A phenylalanine on a loop, next to a stretch of strands bearing both hydrophobic and charged side chains, marks the binding site on this DUF1830 domain-containing protein from Cyanobacteriota.

Target sequence: MNLTLNQVISEGHTRILCWYLNNTGKVQIARITNIPNWYFERTVFPGERFLFEALPEAQLEVCRSAETGAIVCERILCDRLRVEELSTAD

Starting binder: SREYAMREVRNSMRRFKEEAIENRISRSEARAIARFFMAMGHRDGGPEVEEMIREEFERIVRDVYEQ

A model of the two together, with the target as the first chain:
């Protein structure tokens, strides 16, 4: 990955369209936790998918219950969830 | 904001009730899901939010499983 500082800063200020699919058999709660003053929270049932806007550097924290009953959370960089560009240029 | 968080919690509980009815989630599965919601609510809003979720879940259990 050959990102420059200017490219990173630009993507950090530009919102991107993201897609998340819950491909597990567990209910999940998805949140953005690393962007100041940015609140996002969504419950995602098994097999459900949703679209959302985020900064590329945002991390989507996805939490679920483990078999033990403990809460397990994973963080996913939103830039990795970016929807591919469609026919629209804008 | 606390108001945004509370709105999302209420929406999540409503969706949970619909899923329990449509998909016939067992009582034990429903309790596991409720424990998850309560734990997440406590992380975000402390015991006050957890208690609100508990009360709403108790209503759902009555409405869906104790009829």
């Amino acid at each position: 990955m050959n990102l420059t500082l200017n490219q990173v800063i630009s993507e950090g200020h530009t919102r991107i369209l993201c897609w998340y699919l819950n491909n597990t058999g567990k209910v999940q709660i998805a949140r953005i936790t690393n962007i100041p003053n940015w609140y996002f929270e969504r419950t995602v049932f098994p097999g459900e998918r949703f679209l959302f806007e985020a900064l590329p550097e945002a991390q989507l924290e996805v939490c679920r219950s483990a078999e033990t009953g403990a809460i397990v959370c994973e963080r996913i960089l939103c830039d990795r969830l970016r929807v591919e560009e469609l026919s629209t240029a804008d | 904001s606390r108001e945004y968080a509370m709105r999302e919690v209420r929406n999540s509980m409503r969706r949970f009730k619909e899923e329990a009815i449509e998909n016939r989630i067992s009582r034990s599965e429903a309790r596991a899901i409720a424990r998850f919601f309560m734990a997440m609510g406590h992380r975000d809003g402390g015991p006050e939010v957890e208690e609100m979720i508990r009360e709403e879940f108790e209503r759902i259990v009555r409405d869906v499983y104790e009829q």

The binder is a 67-residue minibinder that meets the site with its first two helices. Each variant is compared with the parent, the best design so far. All structures and binding effects here come from structure prediction, so they are plausible estimates and not measurements.

## p.Glu8Phe

What happens when phenylalanine replaces Glu8, which only grazes target Glu41 from helix 1? Computed binding goes up, and the variant becomes the parent. Phe8 lies against target Ile29 and Glu41, probably covering surface that glutamate left open.

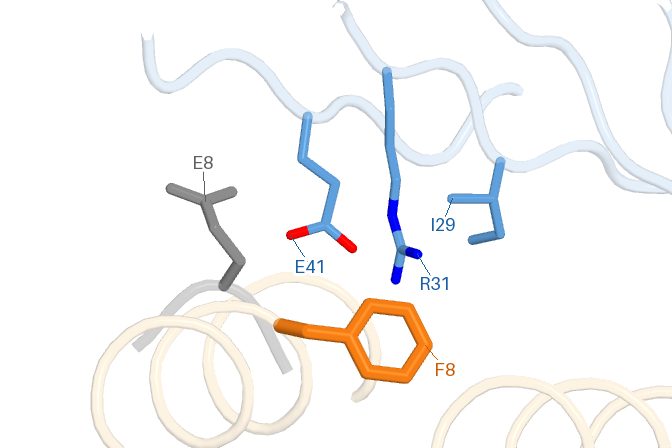
The p.Glu8Phe site with the old binder laid onto the new pose, showing the old side chain in gray, the new in orange, and target Ile29, Arg31 and Glu41 in blue. These views use one predicted model apiece and draw its polar contacts as dashes; the text goes by what most predictions agree on, which may be fewer bonds.

## p.Phe37His

Phe37 on helix 2 rests on target Ile29 and Thr43, so how does histidine fare there? It ranks far worse, and the parent stays. No reliable pose emerges, leaving no contacts to interpret, but a polar ring may be ill suited to this largely nonpolar spot.

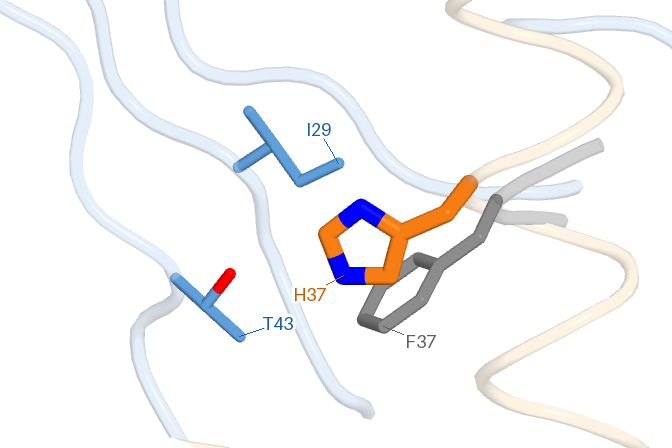
The p.Phe37His site with target Ile29 and Thr43.

## p.Glu19Tyr

What does tyrosine do in place of Glu19, which touches target Phe45 from helix 1? Predicted affinity rises sharply, and the replacement is kept. Tyr19 meets both Phe45 and Pro46 on the target loop, whose rings probably suit an aromatic partner better than a carboxylate. Binder Tyr4 also gains a hydrogen bond to the backbone of target Glu41.

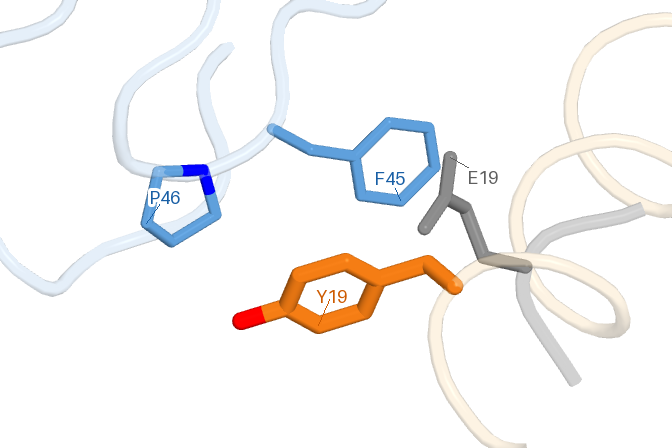
The p.Glu19Tyr site with target Phe45 and Pro46.

## p.Arg43Gly

Arg43 on helix 2 sits near the like charge of target Arg31, so what follows from changing it to glycine? Computed binding goes down steeply, and Arg43 stays. Gly43 makes no lasting contact, and although other contacts form, binder Tyr4 loses target Glu41 and binder Phe37 loses target Val27. Flexible glycine may loosen the helix.

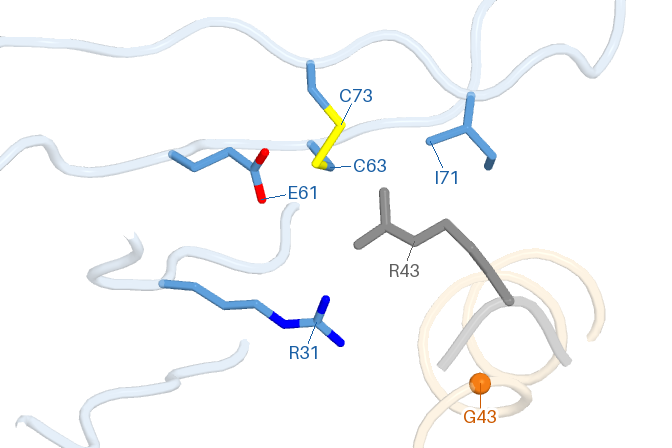
The p.Arg43Gly site with target Arg31, Glu61, Cys63, Ile71 and Cys73.

## p.Ile33Leu

Does it matter if Ile33, on helix 2 against target Val27, becomes its isomer leucine? The variant ranks far worse and is dropped. Leu33 still reaches Val27, but binder Phe8 loses target Ile29, and binder Phe36 loses target Val27 and Gln28. Leucine's shape may shift how the helices settle.

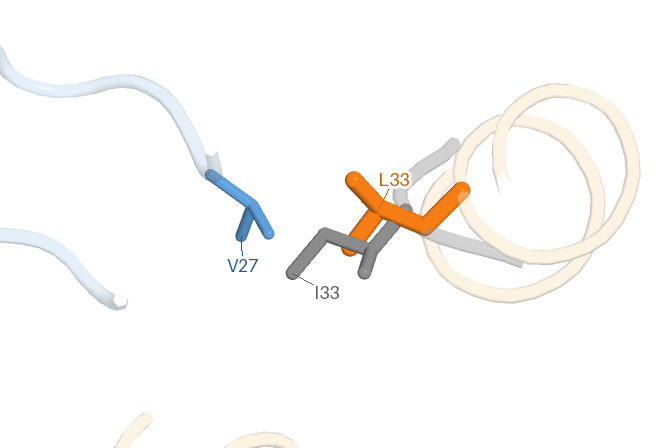
The p.Ile33Leu site with target Val27.

## p.Val9Phe

Val9 on helix 1 has no consistent contact with the target, so what does phenylalanine change? Predicted affinity rises, giving a new parent. Phe9 reaches target Ile29, binder Phe8 and Ser12 settle against target Thr43, and binder Phe36 meets target Ile71. This added packing apparently outweighs the loss of binder Tyr4's contacts with target Glu41.

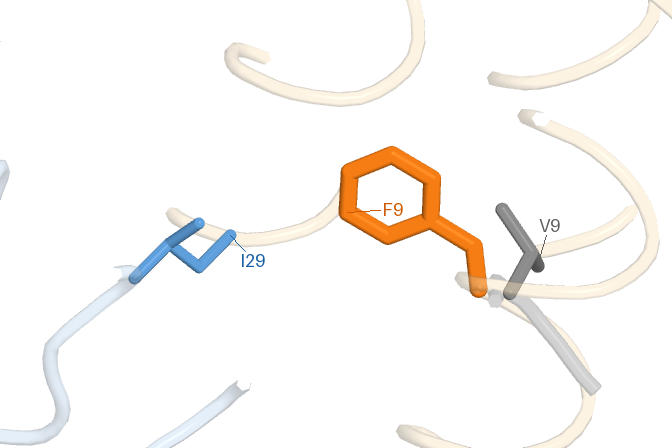
The p.Val9Phe site with target Ile29.

## p.Arg43Asp

What comes of reversing the charge of binder Arg43, close to target Arg31? Computed binding is about level, and the parent stays. Asp43 finds no steady partner, and binder Phe37 loses target Phe45. Since the positive charge seems dispensable, glycine's penalty more likely reflects its effect on the helix.

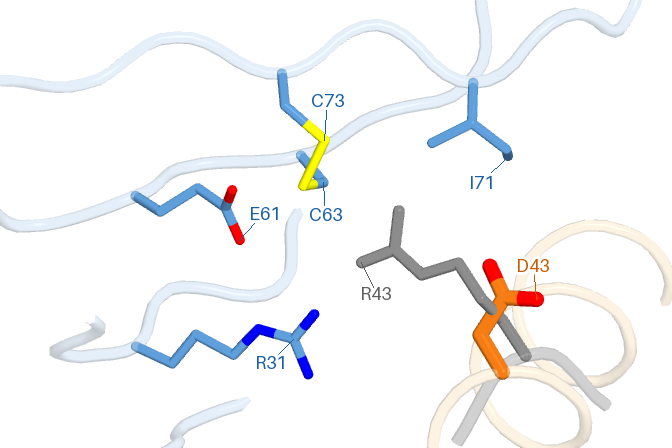
The p.Arg43Asp site with target Arg31, Glu61, Cys63, Ile71 and Cys73.

## p.Tyr19Phe

Binder Tyr19 lies over target Phe45 and Pro46, so what happens without its hydroxyl? The variant ranks about the same, and Tyr19 is retained. Phe19 keeps both contacts, suggesting that the ring does the work.

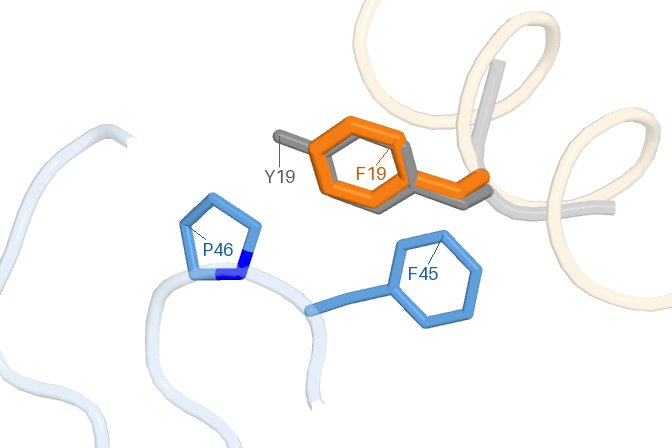
The p.Tyr19Phe site with target Phe45 and Pro46.

## p.Phe8Asp

How does aspartate compare with binder Phe8, now touching target Ile29, Glu41, Arg42 and Thr43? Predicted affinity holds roughly steady, and Phe8 stays. Asp8 instead touches and hydrogen-bonds to target Tyr39, which binder Tyr4 also reaches. These contacts may offset the packing lost here and at binder Ser12 and Ala39.

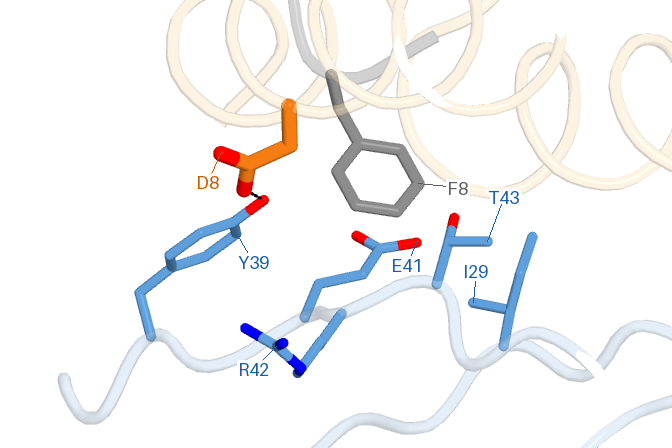
The p.Phe8Asp site with target Ile29, Tyr39, Glu41, Arg42 and Thr43.

## p.Tyr4Arg

What if arginine replaces Tyr4, which just brushes target Glu41 from helix 1? The ranking hardly moves, and the parent stays. Arg4 leans on target Tyr39, a peripheral contact that seems to add little.

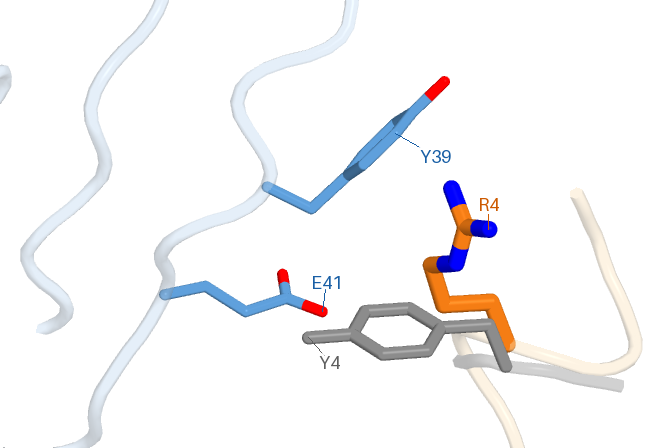
The p.Tyr4Arg site with target Tyr39 and Glu41.

## p.Phe8Arg

How does arginine fare in place of binder Phe8, against target Ile29, Glu41, Arg42 and Thr43? Computed binding goes down, so Phe8 remains. Arg8 forms a salt bridge with Glu41 but gives up the ring's other partners, and the charge pair probably does not repay that loss.

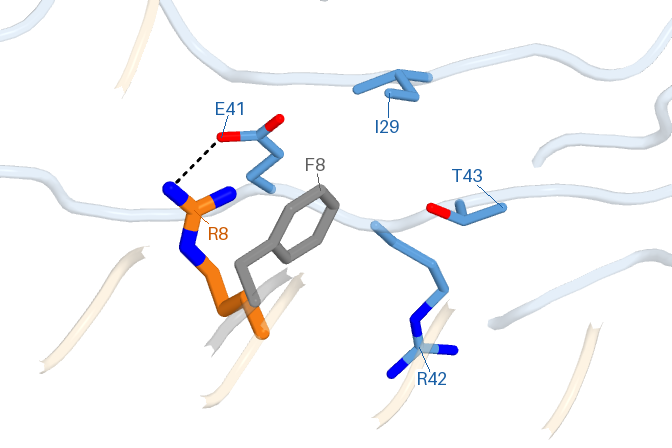
The p.Phe8Arg site with target Ile29, Glu41, Arg42 and Thr43.

## p.Arg15Thr

Arg15 on helix 1 hydrogen-bonds to the backbone of target Thr43, touches target Phe45 and forms a salt bridge with target Glu48. What does threonine do there? Predicted affinity is about unchanged, and Arg15 stays. Thr15 keeps only the Phe45 contact, and binder Ser12 and Phe37 lose some packing. The contacts do not explain why this costs so little.

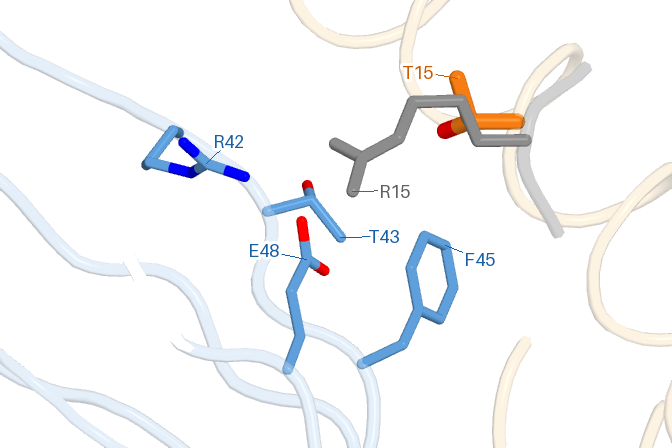
The p.Arg15Thr site with target Arg42, Thr43, Phe45 and Glu48.

## p.Phe16Pro

What follows when proline replaces Phe16, on helix 1 beside target Phe45? The variant ranks far worse and is set aside. Pro16 still touches Phe45, but binder Phe37 no longer does, and binder Phe8 and Ser12 lose their packing against target Thr43. Proline lacks a backbone amide hydrogen and probably distorts the helix.

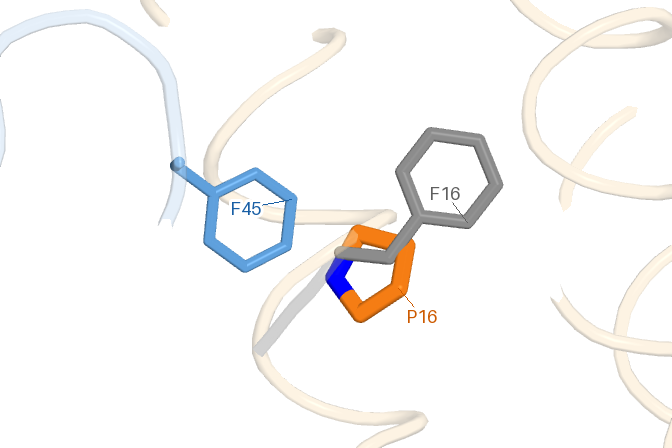
The p.Phe16Pro site with target Phe45.

## p.Phe37Tyr

Binder Phe37 now nestles among target Val27, Ile29, Thr43 and Phe45, so what does an added hydroxyl do? Predicted affinity falls sharply, and the parent stays. Tyr37 keeps Ile29 and Thr43 but loses Val27 and Phe45. Together with the histidine result, this suggests a snug spot that disfavors polar groups.

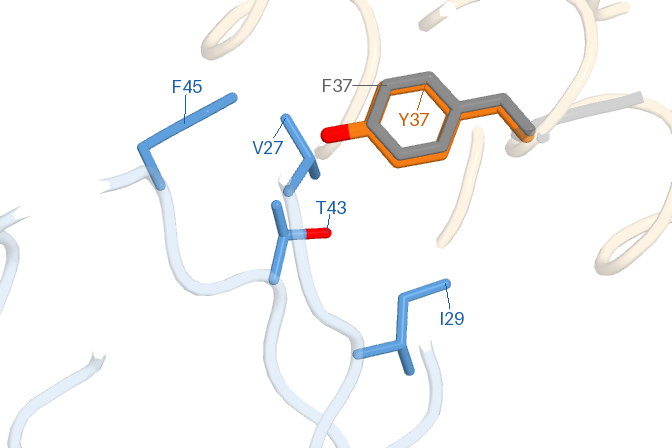
The p.Phe37Tyr site with target Val27, Ile29, Thr43 and Phe45.

## p.Ala39Leu

What happens when Ala39, on helix 2 against target Ile71, grows into leucine? Computed binding stays much the same, and Ala39 is retained. Leu39 touches the same partner, while binder Arg35 gains a hydrogen bond to the backbone of target Gly69. There appears to be room for bulk but little reward.

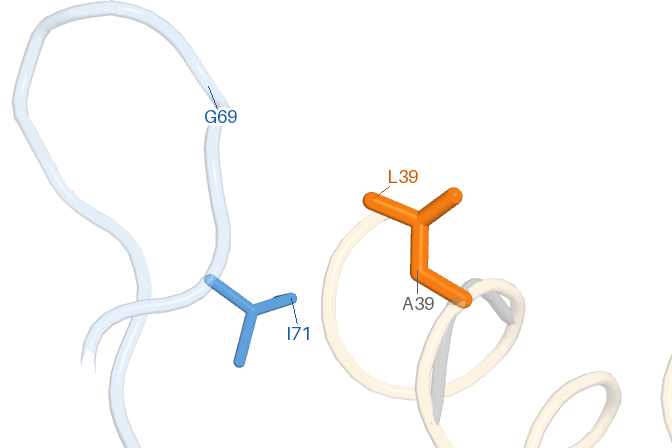
The p.Ala39Leu site with target Gly69 and Ile71.

## p.Phe16Tyr

How does tyrosine compare with binder Phe16 against target Phe45? It ranks worse, and Phe16 stays. Tyr16 keeps that contact, but binder Phe37 loses its own with Phe45. The hydroxyl may disturb how these rings fit together.

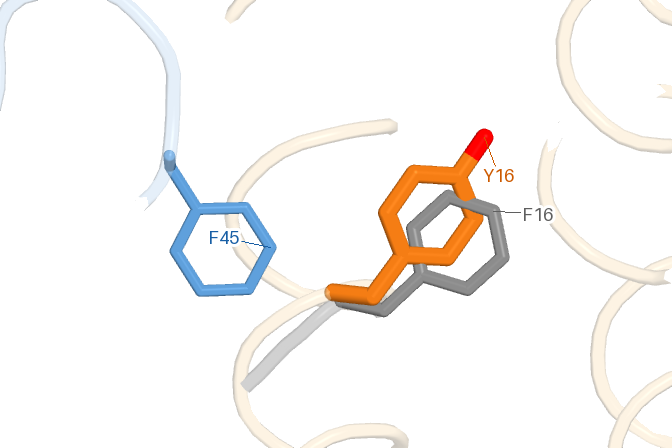
The p.Phe16Tyr site with target Phe45.

## p.Ile33Phe

What does phenylalanine do in place of binder Ile33, next to target Val27? Predicted affinity barely shifts, and Ile33 stays. Phe33 keeps Val27 and adds target Pro46. Unlike leucine, it leaves other contacts intact, so shape may matter more here than size.

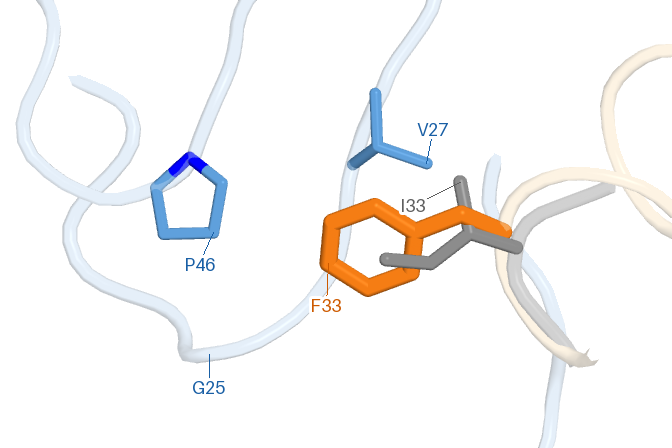
The p.Ile33Phe site with target Gly25, Val27 and Pro46.

## p.Phe36Asp

Phe36 on helix 2 spreads across target Val27, Gln28, Ile29, Cys63, Arg64, Ser65 and Ile71. What if it becomes aspartate? The variant ranks about level, and the parent stays. Asp36 touches Ser65 and forms a salt bridge with target Lys26, while binder Tyr19 gains a hydrogen bond to the backbone of target Pro46. These and new contacts from binder Met40 and Arg43 may compensate for the lost packing.

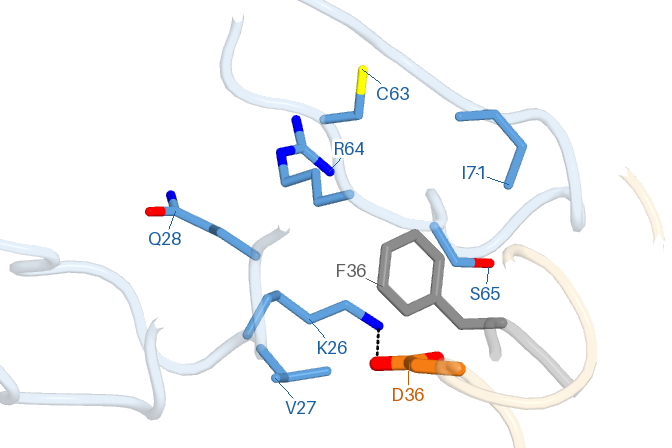
The p.Phe36Asp site with target Lys26, Val27, Gln28, Cys63, Arg64, Ser65 and Ile71.

## What the predictions favor

The best design is p.Glu8Phe/p.Val9Phe/p.Glu19Tyr, which ranks far better than the start and has a confidently predicted interface.

Its sequence: SREYAMRFFRNSMRRFKEYAIENRISRSEARAIARFFMAMGHRDGGPEVEEMIREEFERIVRDVYEQ

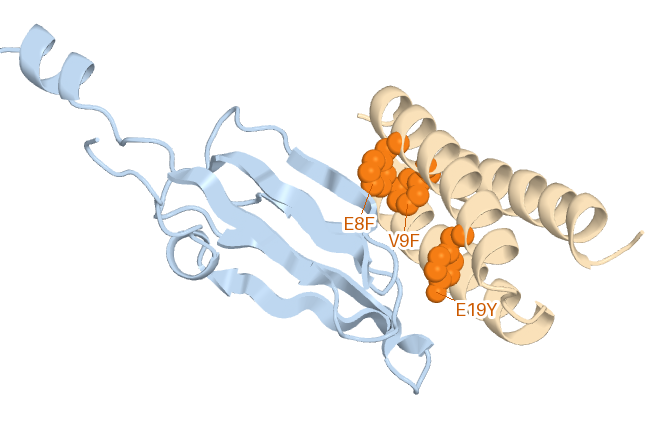
The whole final complex, with the target pale blue, the binder pale orange, and the side chains of p.Glu8Phe/p.Val9Phe/p.Glu19Tyr as orange spheres.

The predictions favor a binder that covers target Phe45, Pro46, Val27, Ile29 and Thr43 with mostly aromatic side chains. On the binder, that means tyrosine or phenylalanine at position 19, phenylalanine at 9, 16 and 37, and isoleucine or phenylalanine at 33. Position 8 does well with phenylalanine, or with an aspartate that reaches target Tyr39.

Binder positions 4, 15, 36, 39 and 43 each accept a quite different side chain, even though Arg15 and Phe36 make extensive contacts. Binder Ser12, Met40 and Asp44 also meet the target, but their preferences are untested.

The predictions argue against polar rings at binder positions 16 and 37, leucine at 33, arginine at 8, glutamate at 8 or 19, and helix-disrupting choices such as proline at 16 or glycine at 43.